# Shaping an antibody interface against fox secreted Ly-6/uPAR domain-containing protein 2

The surface covered by the binder is a set of β-strands and neighbouring loops on secreted Ly-6/uPAR domain-containing protein 2 from Vulpes. The binder is an antibody Fv. Every structure and outcome here is a computed prediction, not a measurement.

Target sequence: MRLLLGLLLAAALSLEPARALSCHQCKGFGGCLHPSTCPWGSNYCVSIATRVPFSVIDMPLVTKSCYSGCPDIATLGLGPHVSIVCCQFSLCNTD

Starting design: VH: QVQLVQSGSELKKPGASVKVSCKASEYKITDLPTNWVKQAPGQGFEWMGWINTVIGKPTYAQGFTGRFVFSLDTSVSTAYLQISSLKAEDTATYYCANDGRYGLAYWGQGTTVTVSS VL: DVVMTQTPPSLPVNPGEPASISCRSSQSLLDSNGNTLLHWYLQKPGQSPQLLIYKASNRFSGVPDRFSGSGSGTDFTLKISWVEAEDVGVYFCSQEFDQPETFGGGTKLEIK

This is the structural model for those sequences.
């Protein structure tokens, strides 16, 4: 009884609480960086690059967010001017 | 050229719901992020948040995380703001605005929601 | 939240005179790419806002060159070198540096 309780207490003291994923959440031409804690249940950091219409800007508009799962261009029916990059560790959605 | 056309103004009772539409007429709604902005009578602007119009993911400012829902229907190139359980303090003009390269470059004409007994 | 403090709240001006509007942010609006994420809008009576100046000093398409913006860091100024009757309305600064995006309280430009 006491040995088992001691082992459970030692295990509890050595465990860190599960941490919420952190991602960059922002938008900007050519990229952006803004660290933020994600809502619970997010498991991807996502970066999406899109061409801006009515502009001579030669840089894509980049949007970054937390997401559950990685969005798929083909499933969403998006055009060829959209790219999506996903990753699964905190703040990985860099420029 | 006119980019965003919003639905008409509405008079509502407390506790009702309203759904404001914002249609992109010369480009697809998916081309630019859509922001929602509140302007209470005689007051300045309060940014409510935005929707990622590529994947349909909303982000809400803290004061707008409950009764407010942003959504899209890409088949008709339209973004929506839905407000449920309307309160008197929701009386305002609501704007949709798409990002330009920098700043909110393209604004709808505004939709005035009036909540009164 | 980034607080945007705008002065004056009301600015009566004779036509042809210069006008100056001040905006101050509670933190620097300079991003890591060297962009100052401060914008100016005009809301004419009965209209939706229109973008005038982006990134502190760049005129948006179609904005007359009598409008100019300056400043960096936390202190910003919108200048109208020559006020015309069509310039009447409420001017707002805003920041896009941090979420939530925030606006100044506005400056009502009036013709005397």
């Amino acid at each position: 009884m006491r040995l088992l309780l001691g082992l459970l207490l030692a295990a509890a003291l050595s465990l860190e609480p599960a941490r919420a994923l952190s991602c960059h959440q922002c938008k900007g031409f050519g990229g952006c960086l803004h660290p933020s804690t994600c809502p619970w249940g997010s498991n991807y950091c996502v970066s999406i690059a899109t061409r801006v219409p009515f502009s001579v800007i030669d840089m894509p508009l980049v949007t970054k967010s937390c997401y559950s799962g990685c969005p798929d261009i083909a499933t969403l029916g998006l055009g060829p001017h959209v790219s999506i990059v996903c990753c699964q560790f905190s703040l990985c959605n860099t420029d | 050229q006119v980019q965003l056309v919003q639905s008409g103004s509405e008079l509502k009772k407390p506790g009702a719901s309203v759904k404001v539409s914002c249609k992109a007429s010369e480009y697809k709604i998916t081309d630019l992020p859509t922001n929602w902005v509140k302007q209470a009578p005689g007051q300045g602007f309060e940014w409510m948040g935005w929707i990622n119009t590529v994947i349909g993911k909303p982000t809400y400012a803290q004061g707008f995380t409950g009764r407010f829902v942003f959504s899209l229907d890409t088949s008709v190139s339209t973004a929506y703001l839905q407000i449920s359980s309307l309160k008197a303090e929701d009386t305002a003009t609501y704007y949709c605005a798409n990002d330009g390269r920098y700043g909110l470059a393209y604004w709808g004409q505004g939709t005035t929601v009036t909540v009164s007994s | 939240d980034v607080v945007m403090t705008q002065t004056p709240p009301s600015l009566p001006v004779n036509p042809g005179e210069p006008a100056s509007i001040s905006c101050r942010s509670s933190q620097s609006l300079l991003d890591s790419n060297g962009n100052t994420l401060l914008h100016w809008y005009l809301q004419k009576p009965g209209q939706s806002p229109q973008l005038l100046i982006y990134k502190a000093s760049n005129r948006f398409s179609g904005v007359p060159d009598r409008f100019s913006g300056s400043g960096s860091g936390t202190d910003f100024t919108l200048k109208i070198s020559w006020v015309e009757a069509e310039d009447v309305g409420v001017y707002f600064c805003s920041q896009e540096f941090d979420q939530p995006e925030t606006f100044g309280g506005g400056t009502k430009l009036e013709i005397k």

Numbering runs sequentially along each chain. Binder residues carry the prefix VH or VL, and unprefixed residues belong to the target. Each candidate is built on, and compared with, the current lead, the best design so far.

## 1. VL N33L

With VL N33L, the modelled interface is essentially unchanged. Neither asparagine nor leucine at this CDR-L1 position touches the target steadily, which may explain the indifference, although some VH contacts rearrange. The starting design remains the current lead.

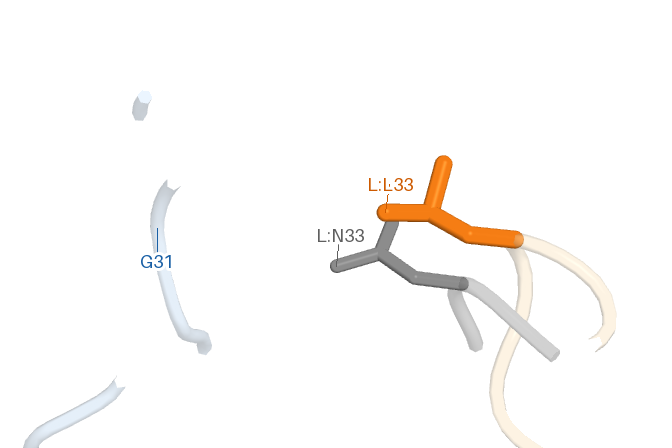
VL N33L near G31, with the old side chain gray, the new one orange and target residues blue. In every panel, a dashed line is a polar contact in that particular model; the text goes by what most predictions agree on, which may be fewer bonds.

## 2. VH I55W

The modelled interface deteriorates with VH I55W. The isoleucine, in CDR-H2, rests against the hydrophobic patch of I48, Y67 and P71, whereas tryptophan yields no reliable binding arrangement. Its indole is also hydrophobic but probably too large for the space. Isoleucine stays.

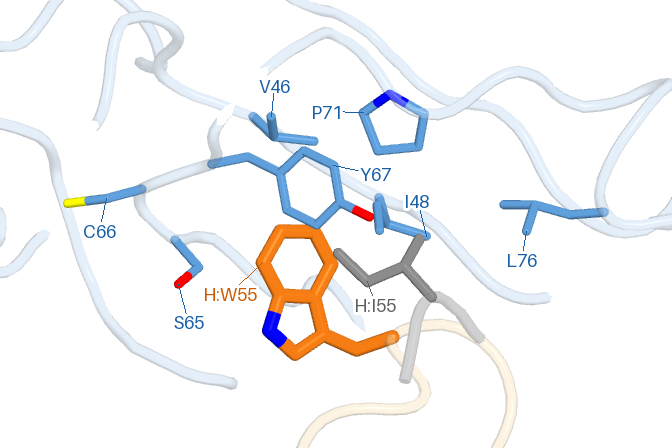
VH I55W beside I48, Y67 and P71.

## 3. VH K57V

VH K57V improves the modelled interface greatly. The CDR-H2 lysine hydrogen-bonds to the C66 backbone and lies against C66 and Y67. Valine gives up that bond and packs against S65 and Y67, while VH N52 gains a hydrogen bond to S65 and VH W50 reaches C26. A compact, branched side chain may seat the loop better against this strand. This candidate becomes the current lead.

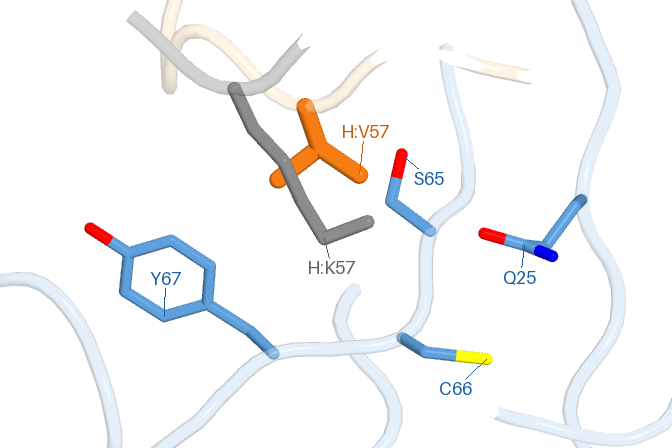
VH K57V beside S65, C66 and Y67.

## 4. VH D99N

Under VH D99N, the modelled interface deteriorates sharply. The CDR-H3 aspartate forms a salt bridge with K27, which asparagine only grazes. The Fv shifts, and hydrogen bonds from VH N35 to K27 and VH N52 to S65 disappear. Since the two side chains are similar in size, the lost charge is the likely cause. Aspartate is retained.

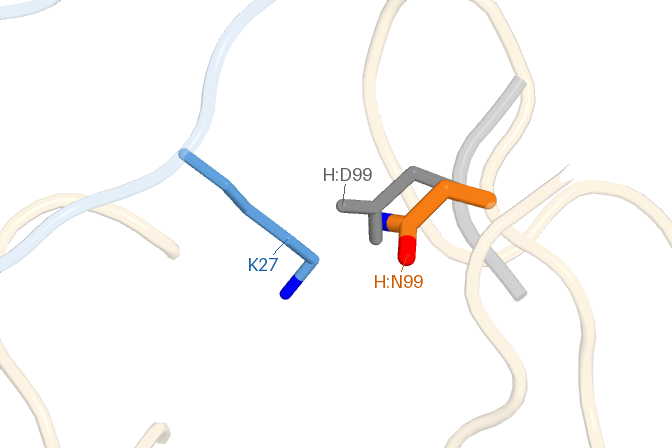
VH D99N beside K27.

## 5. VH D99E

VH D99E leaves the modelled interface about level. Glutamate preserves both the packing and the salt bridge with K27, suggesting that the site accepts an extra methylene when the carboxylate remains. The current lead keeps aspartate.

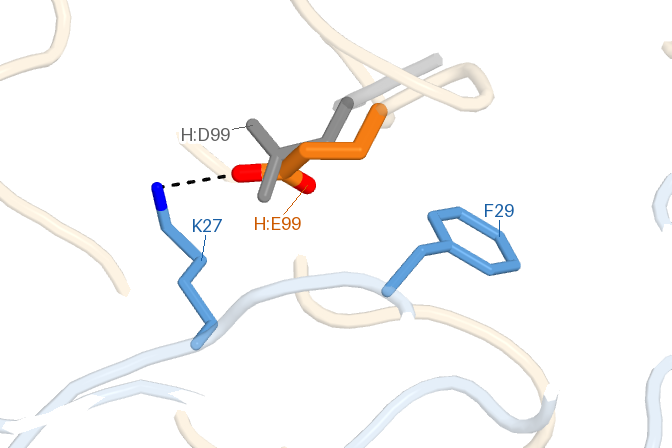
VH D99E with K27 and F29.

## 6. VH W50L

For VH W50L, the modelled interface deteriorates severely. The CDR-H2 tryptophan spans C26, K27 and T63; with leucine, the Fv has no dependable placement. A smaller aliphatic group probably cannot replace the broad, flat ring. The substitution is dropped.

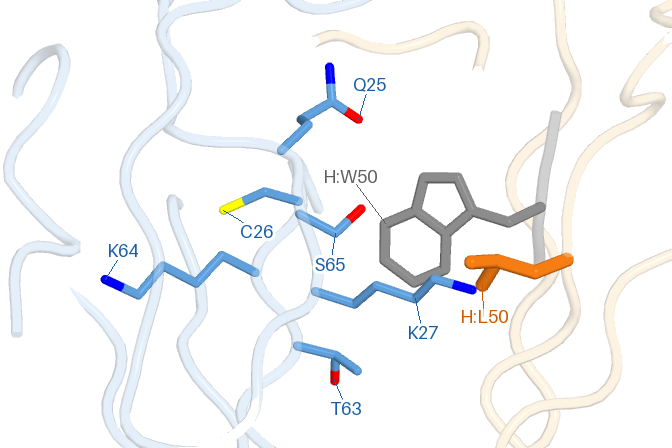
VH W50L with C26, K27 and T63.

## 7. VH N52W

VH N52W makes the modelled interface deteriorate steeply. This CDR-H2 asparagine hydrogen-bonds to T63 and S65, and replacing it leaves the complex uncertain. Tryptophan likely crowds the strand while lacking the amide that suits these hydroxyl-bearing residues. Asparagine stays.

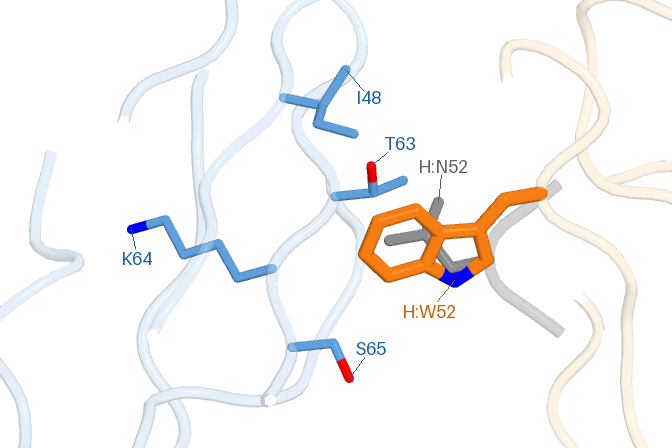
VH N52W facing T63 and S65.

## 8. VH D99Y

With VH D99Y, the modelled interface deteriorates greatly, and no trustworthy arrangement emerges. Tyrosine cannot reproduce the aspartate's salt bridge to K27, and its bulk may add to the problem. The current lead stands.

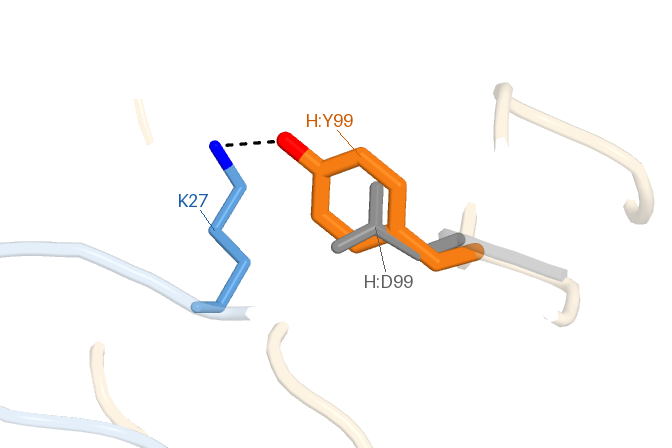
VH D99Y near K27.

## 9. VL Q99L

A large deterioration of the modelled interface follows VL Q99L. Glutamine in CDR-L3 hydrogen-bonds to the Q25 backbone and contacts H34, whereas leucine merely brushes Q25 and C26. VH W50, VH N52 and VH V57 also lose contacts, so the amide may help position the whole Fv. Glutamine is kept.

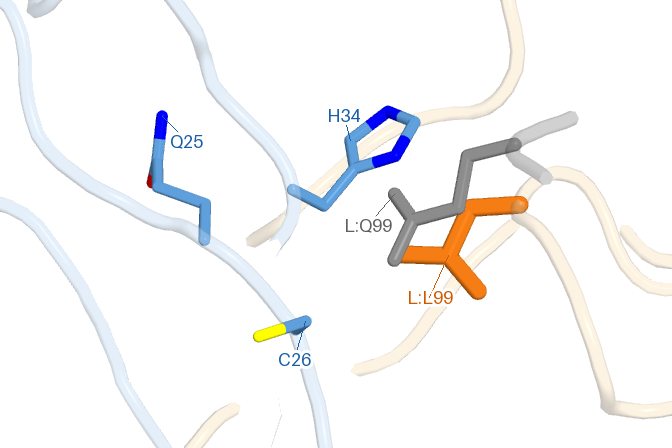
VL Q99L with Q25, C26 and H34.

## 10. VH V57G

VH V57G causes the modelled interface to deteriorate heavily. Valine's packing against S65 and Y67 vanishes, and glycine makes no lasting contact. Valine's advantage over lysine therefore seems to involve filling this space as well as shedding a long, charged side chain. Valine remains.

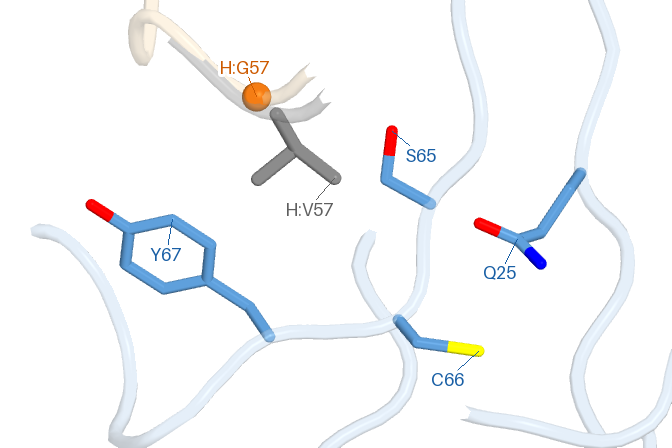
VH V57G beside S65 and Y67.

## 11. VH T59R

The modelled interface deteriorates sharply with VH T59R. The CDR-H2 threonine scarcely reaches Q25, and arginine packs against it. However, VH N52 and VH V57 both lose S65, suggesting that the long, charged side chain gains its contact by disturbing more useful ones. The substitution is discarded.

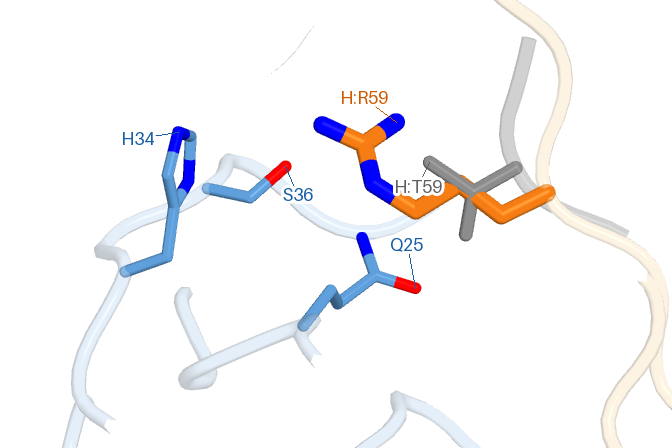
VH T59R with Q25, H34 and S36.

## 12. VH R101D

VH R101D improves the modelled interface. The CDR-H3 arginine lies against I57 and M59. Aspartate keeps I57, packs against S55, and hydrogen-bonds to S55 and the V56 backbone, while VH Y102 gains contact with I57. A short hydrogen-bond acceptor appears well matched to this target loop. This candidate becomes the current lead.

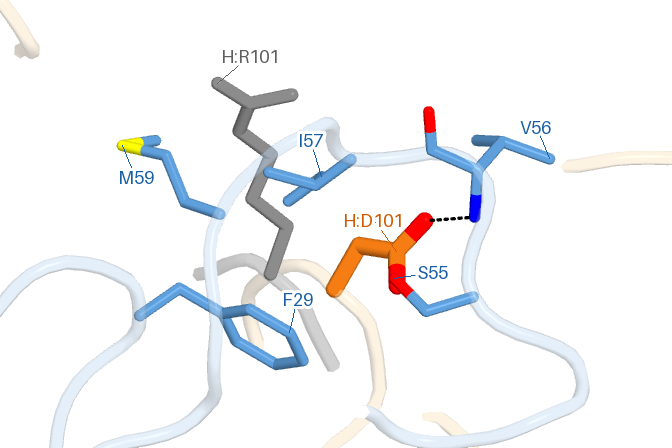
VH R101D with S55, V56, I57 and M59.

## 13. VH D101L

With VH D101L, the modelled interface deteriorates. Leucine contacts F29 instead of S55, V56 and I57, and VH Y102 loses I57. As with arginine, packing alone seems worth less here than the aspartate's hydrogen bonds. Aspartate is retained.

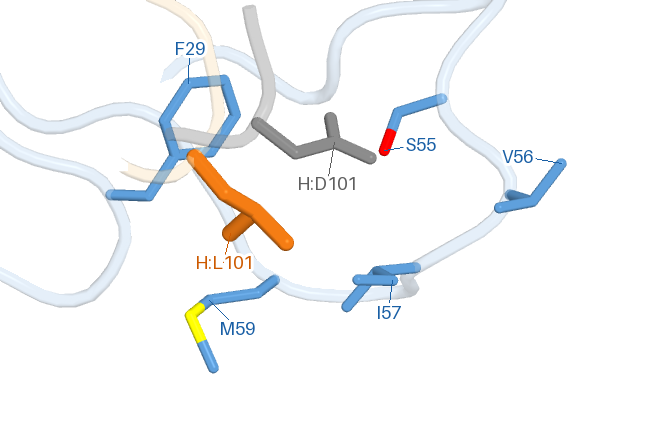
VH D101L with F29, S55, V56 and I57.

## 14. VL Q99L

VL Q99L, now made in the lead carrying VH D101, again makes the modelled interface deteriorate greatly. This time leucine packs against Q25, C26 and H34, and its backbone hydrogen-bonds to H34. Yet glutamine's bond to the Q25 backbone is gone, as are several CDR-H1 contacts. That bond is missing in both leucine candidates, which points to its importance. Glutamine stays.

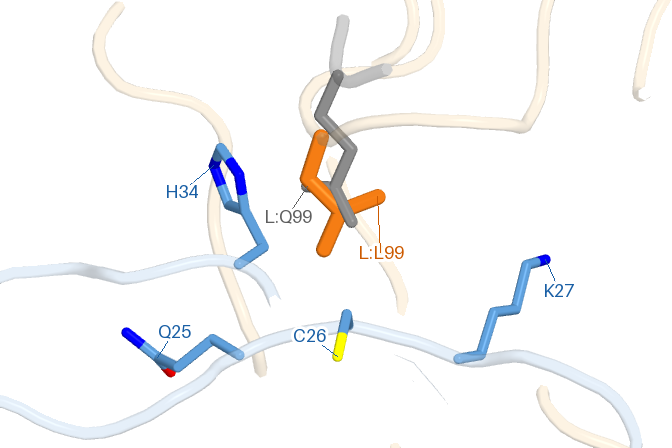
VL Q99L with Q25, C26, K27 and H34.

## 15. VH D99H

VH D99H brings a severe deterioration of the modelled interface. Histidine still packs against K27 but forms no salt bridge. Together with the asparagine, glutamate and tyrosine candidates, this suggests that touching the lysine is insufficient without a negative charge. The current lead is unchanged.

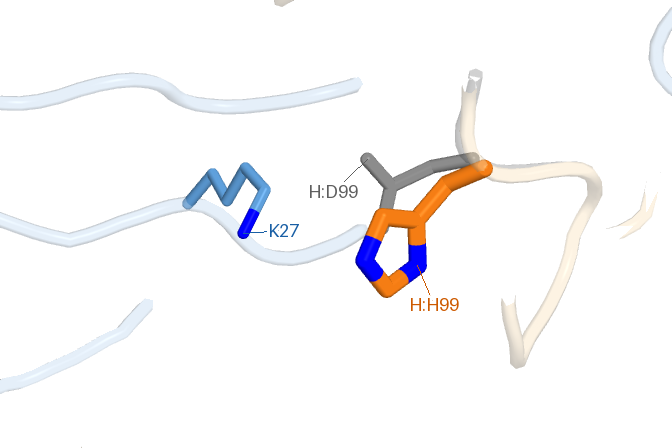
VH D99H beside K27.

## 16. VH T34I

The modelled interface improves with VH T34I. Neither side chain at this CDR-H1 position makes steady target contact. Elsewhere, VH K28 gains a hydrogen bond to the G77 backbone and VH Y106 loses F54. Isoleucine might adjust the loop from within, but the contacts do not establish a cause. The substitution is carried forward.

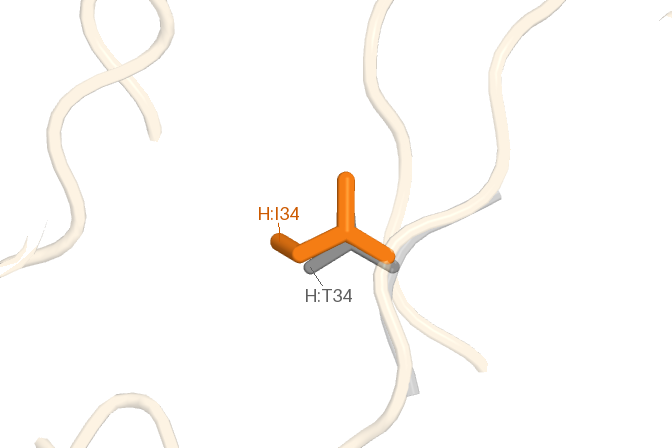
VH T34I, with no target residue close enough to be drawn.

## What this target wants from a binder

The best design overall combines VH T34I, VH K57V and VH R101D. Its modelled interface is confidently predicted and greatly improved over the start.

Final design: VH: QVQLVQSGSELKKPGASVKVSCKASEYKITDLPINWVKQAPGQGFEWMGWINTVIGVPTYAQGFTGRFVFSLDTSVSTAYLQISSLKAEDTATYYCANDGDYGLAYWGQGTTVTVSS VL: DVVMTQTPPSLPVNPGEPASISCRSSQSLLDSNGNTLLHWYLQKPGQSPQLLIYKASNRFSGVPDRFSGSGSGTDFTLKISWVEAEDVGVYFCSQEFDQPETFGGGTKLEIK

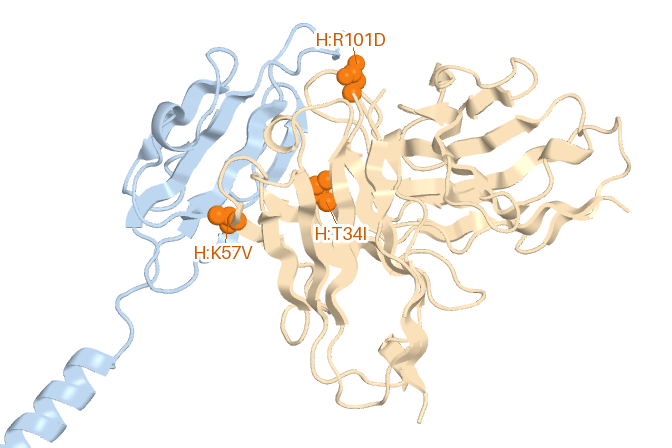
The final complex, with the target pale blue, the binder pale orange and side chains that differ from the start as orange spheres.

The predictions favor a carboxylate, either aspartate or glutamate, at VH 99 facing K27, a lysine also engaged by VH N35 and VL E101. Along the target's strands, they favor a broad aromatic at VH 50, a small amide at VH 52 for T63 and S65, and branched hydrophobic residues at VH 55 and VH 57 against Y67 and its neighbours. Hydrogen bonding is preferred at VH 101, with aspartate for S55 and V56, and at VL 99, with glutamine for the Q25 backbone. Isoleucine is favored at VH 34, apparently indirectly.

The predictions argue against neutralizing VH 99, shrinking VH W50 or VH V57, adding bulk at VH 52, VH 55 or VH 59, and trading the polar contacts of VH D101 or VL Q99 for leucine packing.